Interviewer: The site is a mostly helical surface where hydrophobic side chains lie among charged ones, so a binder has to cover the former while accommodating the latter. It belongs to acyl carrier protein phosphodiesterase from Dyadobacter, and the binder is a nanobody.

The target sequence is: MNFLAHLLLSGDNERVILGNYAGDFIKGRLTVERTVNWDQDYLLGLRLHRYIDSFTDAHPAVREAKKMVSRLFGKLSGIIIDIYFDYFLAKHFFEISGQDLTFYAQQMYGVIERNENFLPAEMKPMLRSMIRQDWLAGYATFEGIDLTFQRMSGRASYLEPIRYAGLELRENELFYEKCFLQFYPQLSLAADNFIRTGHS

The starting nanobody is: QVQLVESGGGMVQPGGSLRLSCAASGFSIILFVTSWVRRAPGKGPEWVSYISGLLWYTIYADSVKGRFTISRDNAKNTLYLQMNSLKPEDTALYYCARVLLVPMKDNVYWGQGTQVTVSS

Backbone model:
């Protein structure tokens, strides 16, 4: 799952949201010694991020989606499927969340800005671009997905092929949507249980 | 405001059929994920089936695939569960639900349930 899913699956606690948002940029084990003085809700968000990724990678419907994408994109299938699934989350956002996507996006930008001190310095320019270009609302359209793949393809030379991954989404939309709808309800329940037991 | 009223339960022999209904008010079933959930005696809730409003896509628990069919009538704002080839292990209190698929939300609405009993 990508940024939209990680934010939505964090619930309403701003520090949990920040930890989940920053999760890919915080490297290494989250040992007791390393994290003893960290904000505990932020730490819960980091652990939730890793749990979501692990749950996603193990799910049979996700594996079927990756198998389809890997025919064209090989080992890049995981990165690509994460973006495809945020597209379907955005496309069905009101049905899934009961909220308007555009309003939710502005709320999340506010949450992240208010808590910017928790972010690694390397994320701050990305946050500015995310807000200026409205990346979260952009997931809802093929144009926004194409822009997302273009931005990611520029991060490293081995990512160049993903620039065109929006074409595969358009060609096989119903297949990937079926995979998402089989997967996402279980992910949502798993994330809820993780937060509730972690806050006990 | 939001109300869900289940009906159609009853006693049936193994191999029999029942059709459950869920009349929804206070929201449109087209705009939300709706589902059937069951609670067997002494057990926690088990998700039986989902239906997505926009895609008409249906998902079933493995234990009911091929035997149960979720459907809806948009004009009546009513959700259905057709249950065929019923087994004793299908005995449960059956609820319909409007579901938000997000953590930490209190937006799961349930009806009072309708009892299904499958026995000789």
């Amino acid at each position: 799952m990508n940024f939209l899913a990680h934010l939505l699956l964090s619930g309403d606690n701003e520090r949990v949201i920040l930890g989940n948002y920053a999760g890919d940029f915080i490297k290494g084990r989250l040992t007791v010694e390393r994290t003893v003085n960290w904000d505990q809700d932020y730490l819960l968000g980091l652990r939730l991020h890793r749990y979501i990724d692990s749950f996603t990678d193990a799910h049979p419907a996700v594996r079927e989606a990756k198998k389809m994408v890997s025919r064209l994109f090989g080992k890049l299938s995981g990165i690509i499927i994460d973006i495809y699934f945020d597209y379907f989350l955005a496309k069905h956002f009101f049905e899934i969340s009961g909220q308007d996507l555009t309003f939710y996006a502005q709320q999340m930008y506010g949450v992240i800005e208010r808590n910017e001190n928790f972010l690694p310095a390397e994320m701050k320019p990305m946050l500015r671009s995310m807000i200026r270009q409205d990346w979260l609302a952009g997931y809802a359209t093929f144009e926004g997905i194409d822009l997302t793949f273009q931005r990611m393809s520029g991060r490293a030379s081995y990512l160049e092929p993903i620039r065109y991954a929006g074409l595969e989404l358009r060609e096989n939309e119903l297949f990937y949507e079926k995979c998402f709808l089989q997967f996402y309800p279980q992910l949502s329940l798993a994330a809820d249980n993780f937060i509730r037991t972690g806050h006990s | 405001q939001v109300q869900l009223v289940e009906s159609g339960g009853g006693m049936v022999q193994p191999g029999g059929s029942l059709r459950l209904s869920c009349a929804a008010s206070g929201f449109s079933i087209i705009l939300f994920v709706t589902s059937w959930v069951r609670r067997a005696p002494g057990k926690g809730p088990e998700w039986v089936s989902y239906i997505s409003g926009l895609l008409w896509y249906t998902i079933y628990a493995d234990s009911v695939k091929g035997r149960f069919t979720i459907s809806r009538d948009n004009a009546k704002n009513t959700l259905y569960l057709q249950m065929n080839s019923l087994k004793p292990e299908d005995t449960a209190l059956y609820y319909c639900a409007r579901v938000l698929l997000v953590p930490m939300k209190d937006n799961v609405y349930w009806g009072q349930g309708t009892q299904v009993t499958v026995s000789s």

How are the mutants judged?

Designer: Each is compared with the working design, the best one so far. All structures and outcomes come from computation, with no experimental measurement. Numbering runs sequentially along each chain and follows no antibody scheme.

Interviewer: What does V33F do in CDR1?

Designer: Predicted affinity increases, and this becomes the working design. Valine lies against the target's Glu95, while phenylalanine also reaches Leu181. The larger ring probably covers exposed hydrophobic surface, though CDR3 contacts shift too.

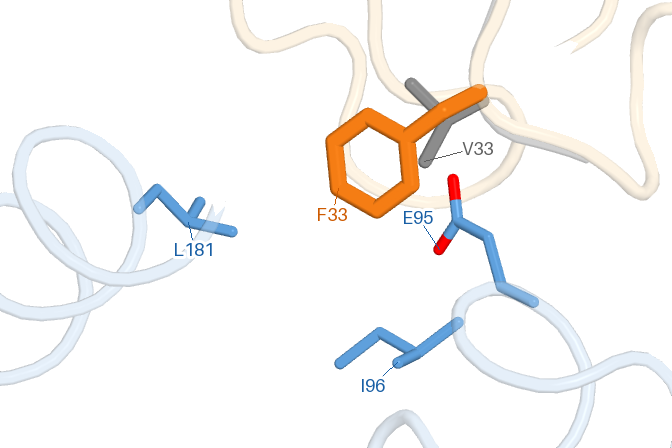
V33F is shown with the old side chain gray, the new one orange, and target residues Glu95, Ile96 and Leu181 blue. Dashes in these pictures mark polar contacts in a single prediction; the discussion ignores those that don't recur across predictions.

Interviewer: And K105S, in CDR3?

Designer: The score is essentially unchanged, so lysine stays. It only grazes the target's Arg196, and serine makes no lasting contact, which suggests a peripheral position.

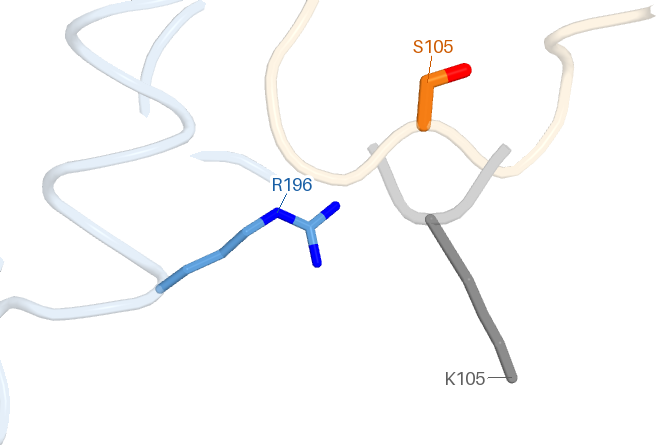
K105S is shown beside target Arg196.

Interviewer: What about L31K, F33K and P103K together?

Designer: That mutant is far inferior by the score and is dropped. It has no reliable modelled pose. Beforehand, the binder's Leu31 hardly meets the target, but Phe33 covers target Glu95 and Leu181, and Pro103 in CDR3 rests on target Leu9, Ala191, Asp192 and Ile195. Burying charges there is plausibly costly, although no single replacement can be blamed.

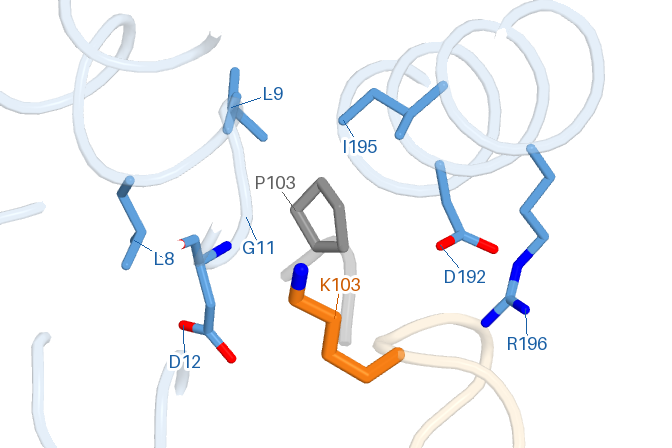
P103K is laid onto the earlier pose, among target Leu8, Leu9, Gly11, Asp12, Asp192, Ile195 and Arg196.

Interviewer: How does L55I fare in CDR2?

Designer: The modelled interaction gets stronger, and the replacement is kept. Leucine touches the target's His92, and isoleucine adds Glu177 and Leu181. The binder's Ser52 and Leu54 also gain contact with target Leu181 and Lys91, respectively. Branching nearer the backbone seems to seat the loop more closely.

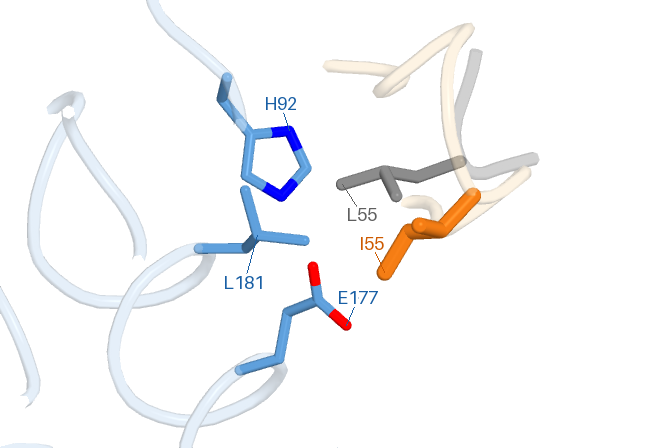
L55I appears with target His92, Glu177 and Leu181.

Interviewer: What happens with I55Y?

Designer: Predicted affinity decreases sharply, so isoleucine remains. Tyrosine meets the target's Lys91 and His92 but gives up Glu177 and Leu181, and the binder's Ser52 and Leu54 lose packing. The ring may be too bulky for the loop to settle.

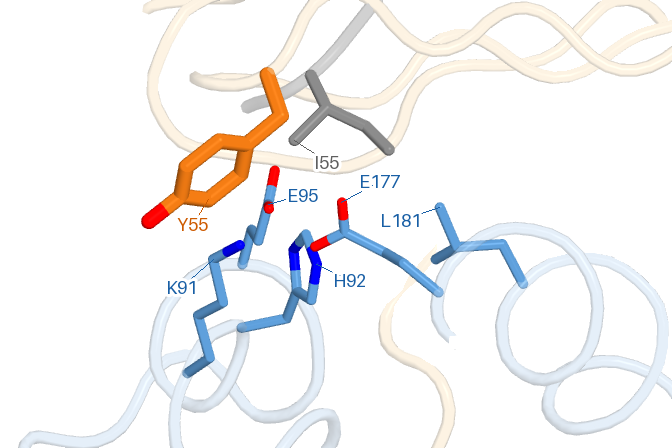
I55Y is drawn with target Lys91, His92, Glu95, Glu177 and Leu181.

Interviewer: And L31N, back in CDR1?

Designer: It is inferior by the score and is set aside. Both side chains merely brush the target's Phe94 and Glu95, so the local contacts don't explain it. Elsewhere, the binder's Ser52 and Leu54 lose some packing.

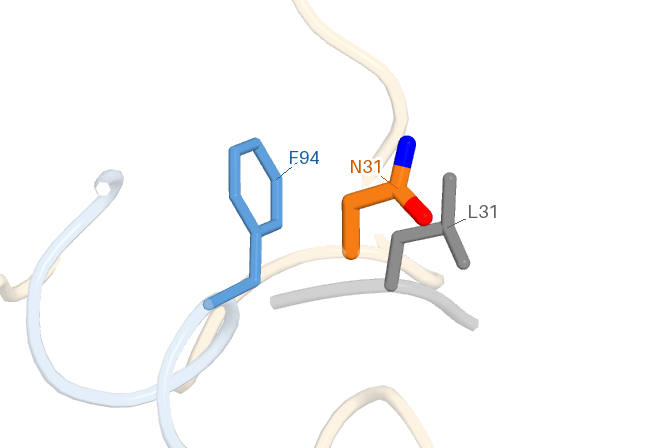
L31N is shown near target Phe94.

Interviewer: What does M104G do in CDR3?

Designer: It is predicted to stabilize the complex and joins the working design. Methionine's packing against target Ile195 and Arg196 disappears, as do the loop's hydrogen bonds to target Ser188, while the backbone hydrogen bond to target Asp192 survives. Those losses cannot explain a gain. Perhaps glycine lets the backbone adopt its shape with less strain.

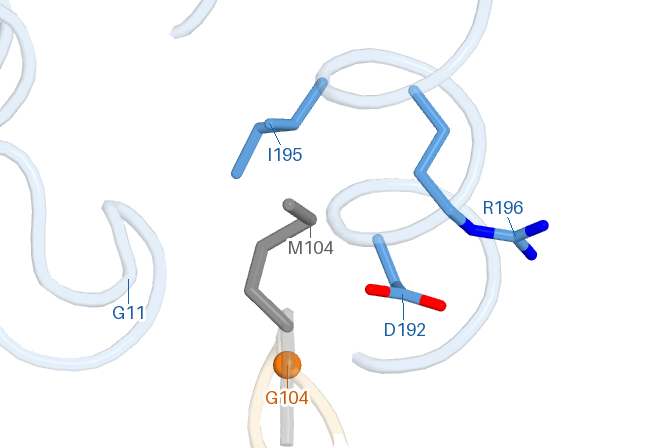
M104G appears with target Gly11, Asp192, Ile195 and Arg196.

Interviewer: How about I30S, L31S and T34M, all in CDR1?

Designer: The modelled interaction gets weaker, and none is kept. Binder positions 30 and 34 have no stable target contact before or after. Leu31 now rests on the target's Phe94, which serine only skims, and CDR2 loses packing as well. This mutant alone cannot apportion the loss.

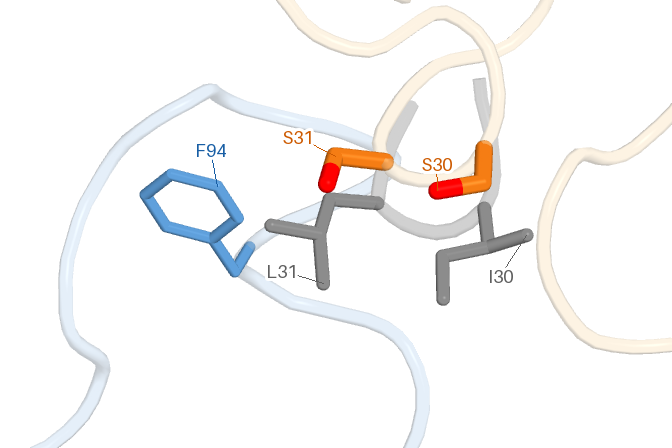
L31S and I30S are drawn with target Phe94.

Interviewer: And L31S by itself?

Designer: Predicted affinity decreases, so leucine stays. Here serine retains the contact with target Phe94, while the binder's Ile59 loses target Leu181. The mechanism is unclear, but this replacement could account for some of the previous decline.

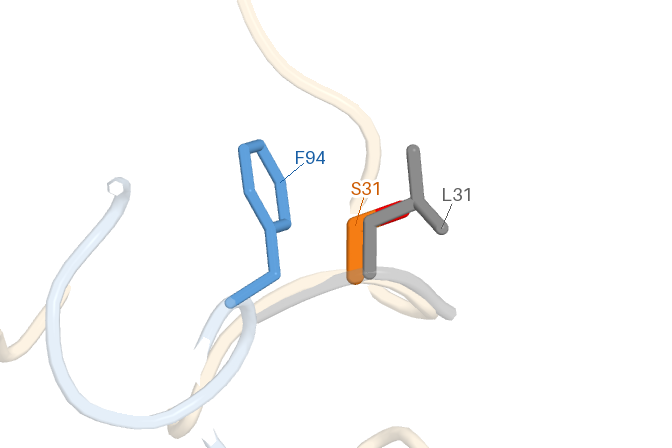
L31S is shown beside target Phe94.

Interviewer: What comes of I55F?

Designer: It is predicted to destabilize the complex greatly and is discarded. Isoleucine's contacts with target His92, Glu177 and Leu181 vanish, and phenylalanine finds no steady substitute. The binder's Ser52 and Leu54 lose packing too. Since this ring has no hydroxyl, shape looks like the problem.

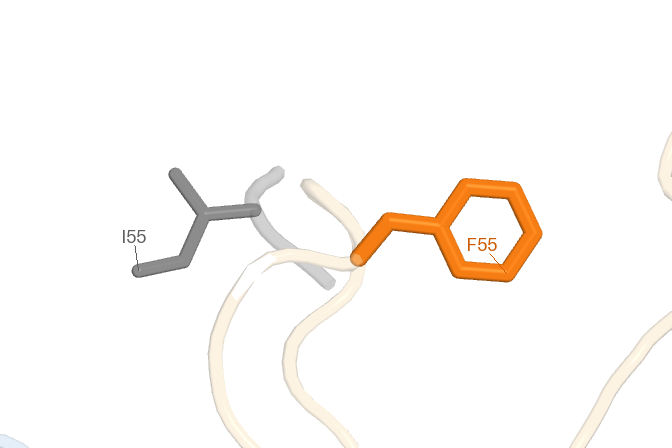
I55F is shown with the old binder laid onto the new pose and no target residue near enough to draw.

Interviewer: What about I55Y, now that the binder carries Gly104?

Designer: The mutant is inferior by the score, though by less than in the earlier comparison, and isoleucine stays. Tyrosine again trades target Glu177 and Leu181 for Lys91, and its neighbours loosen, consistent with a poor fit for aromatic rings.

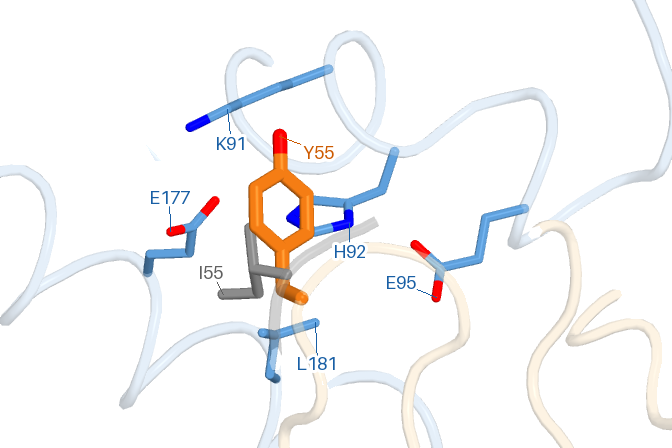
I55Y appears among target Lys91, His92, Glu95, Glu177 and Leu181.

Interviewer: Further along CDR2, what does Y57F do?

Designer: Predicted affinity holds about level, and tyrosine is retained. Either ring lies against the target's Lys178 and Leu181. The hydrogen bond to target Gln182 is lost, so it apparently contributes little.

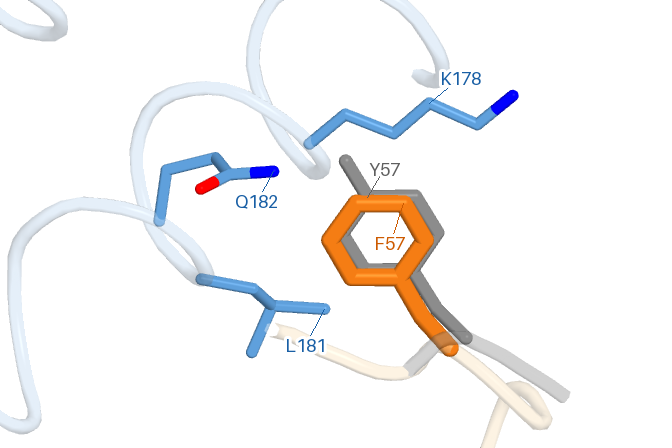
Y57F is drawn with target Lys178, Leu181 and Gln182.

Interviewer: And Y57R?

Designer: The modelled interaction gets much weaker, so tyrosine stays. Arginine still reaches target Lys178 and Leu181, but it puts a positive charge beside that lysine, and the binder's Ser52 and Leu54 lose packing. Repulsion is a likelier cause than the missing hydrogen bond, which phenylalanine also lacks.

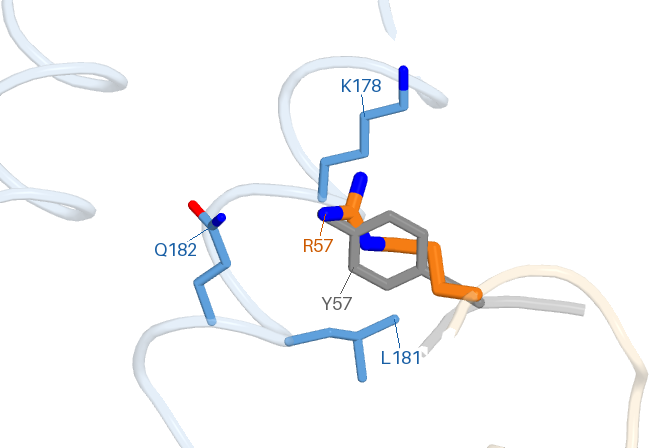
Y57R is shown with target Lys178, Leu181 and Gln182.

Interviewer: How do I30S, L31D and W56G fare together?

Designer: This mutant is superior by the score and becomes the working design. Binder positions 30 in CDR1 and 56 in CDR2 have no persistent target contact in either form. Leu31's packing on target Phe94 gives way to a glancing approach by aspartate, and the binder's Ser52 loses its hydrogen bond to target Glu95 and its contact with Leu181. The contacts don't explain the gain, and the credit belongs to the combination.

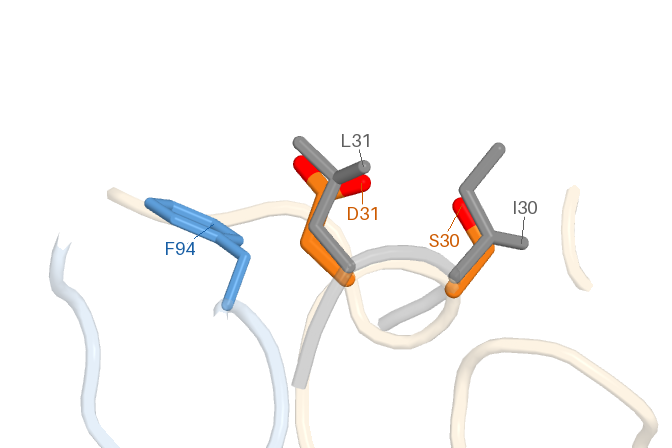
L31D and I30S appear near target Phe94.

Interviewer: What about L101F in CDR3?

Designer: The modelled interaction is about as strong as before, so leucine remains. Both residues make a backbone-to-backbone hydrogen bond with the target's Ile96 and touch Pro185. Phenylalanine exchanges the other contacts with target Ile96 and Tyr184 for Ser188, while the binder's Tyr50 leaves Pro185. The gains and losses may cancel.

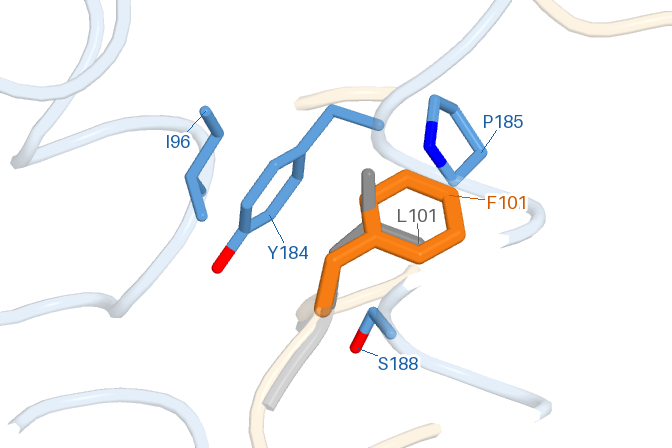
L101F is drawn with target Ile96, Tyr184, Pro185 and Ser188.

Interviewer: And Y50K, S52R and G53S in CDR2?

Designer: Predicted affinity decreases steeply, and all are rejected. No dependable pose emerges. In the working design, Tyr50 leans on target Pro185, Ser52 sits just at the target's surface, and the Gly53 backbone hydrogen-bonds to target Glu95. Added bulk and charge may disrupt this close approach, but the individual effects cannot be separated.

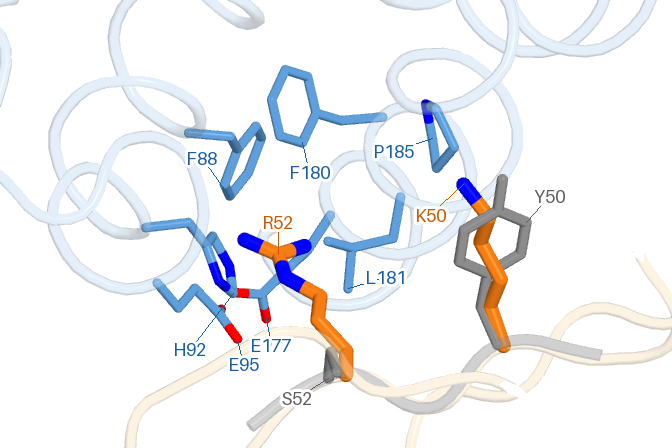
Y50K and S52R are laid onto the earlier pose, with target Phe88, His92, Glu95, Glu177, Phe180, Leu181 and Pro185.

Interviewer: Which design is best overall?

Designer: The one carrying I30S, L31D, V33F, L55I, W56G and M104G. It is far superior to the start by the score, and its interface is confidently predicted.

Its sequence is: QVQLVESGGGMVQPGGSLRLSCAASGFSISDFFTSWVRRAPGKGPEWVSYISGLIGYTIYADSVKGRFTISRDNAKNTLYLQMNSLKPEDTALYYCARVLLVPGKDNVYWGQGTQVTVSS

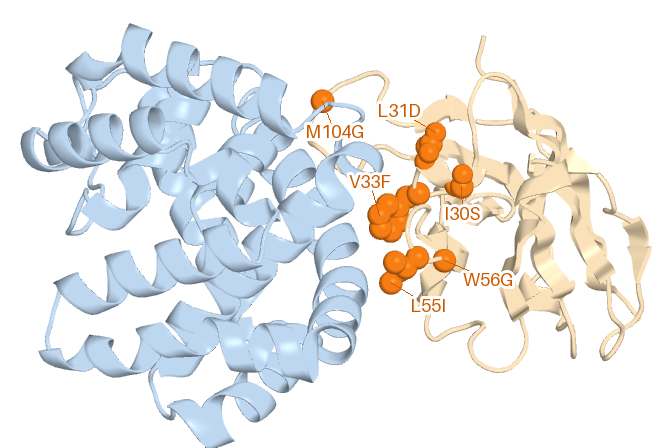
The whole complex shows the target in pale blue and the binder in pale orange, with side chains that differ from the start as orange spheres.

Interviewer: What does this target want from a binder?

Designer: The predictions favor hydrophobic side chains shaped to fit its helices. That means phenylalanine at binder position 33 against target Glu95 and Ile96, isoleucine at 55 against His92, Glu177 and Leu181, and an uncharged aromatic ring at 57 against Lys178 and Leu181. In CDR3, position 101 accepts leucine or phenylalanine, Pro103 covers target Leu9 and Ile195, and glycine is preferred over methionine at 104. Backbone hydrogen bonds to the target's Glu95, Ile96 and Asp192 accompany this packing.

The predictions disfavor aromatic rings at binder position 55, arginine at 57, and asparagine or serine alone at 31, although aspartate there belongs to a favorable combination. They also argue against introducing several positive charges at once where the loops lie close to the target.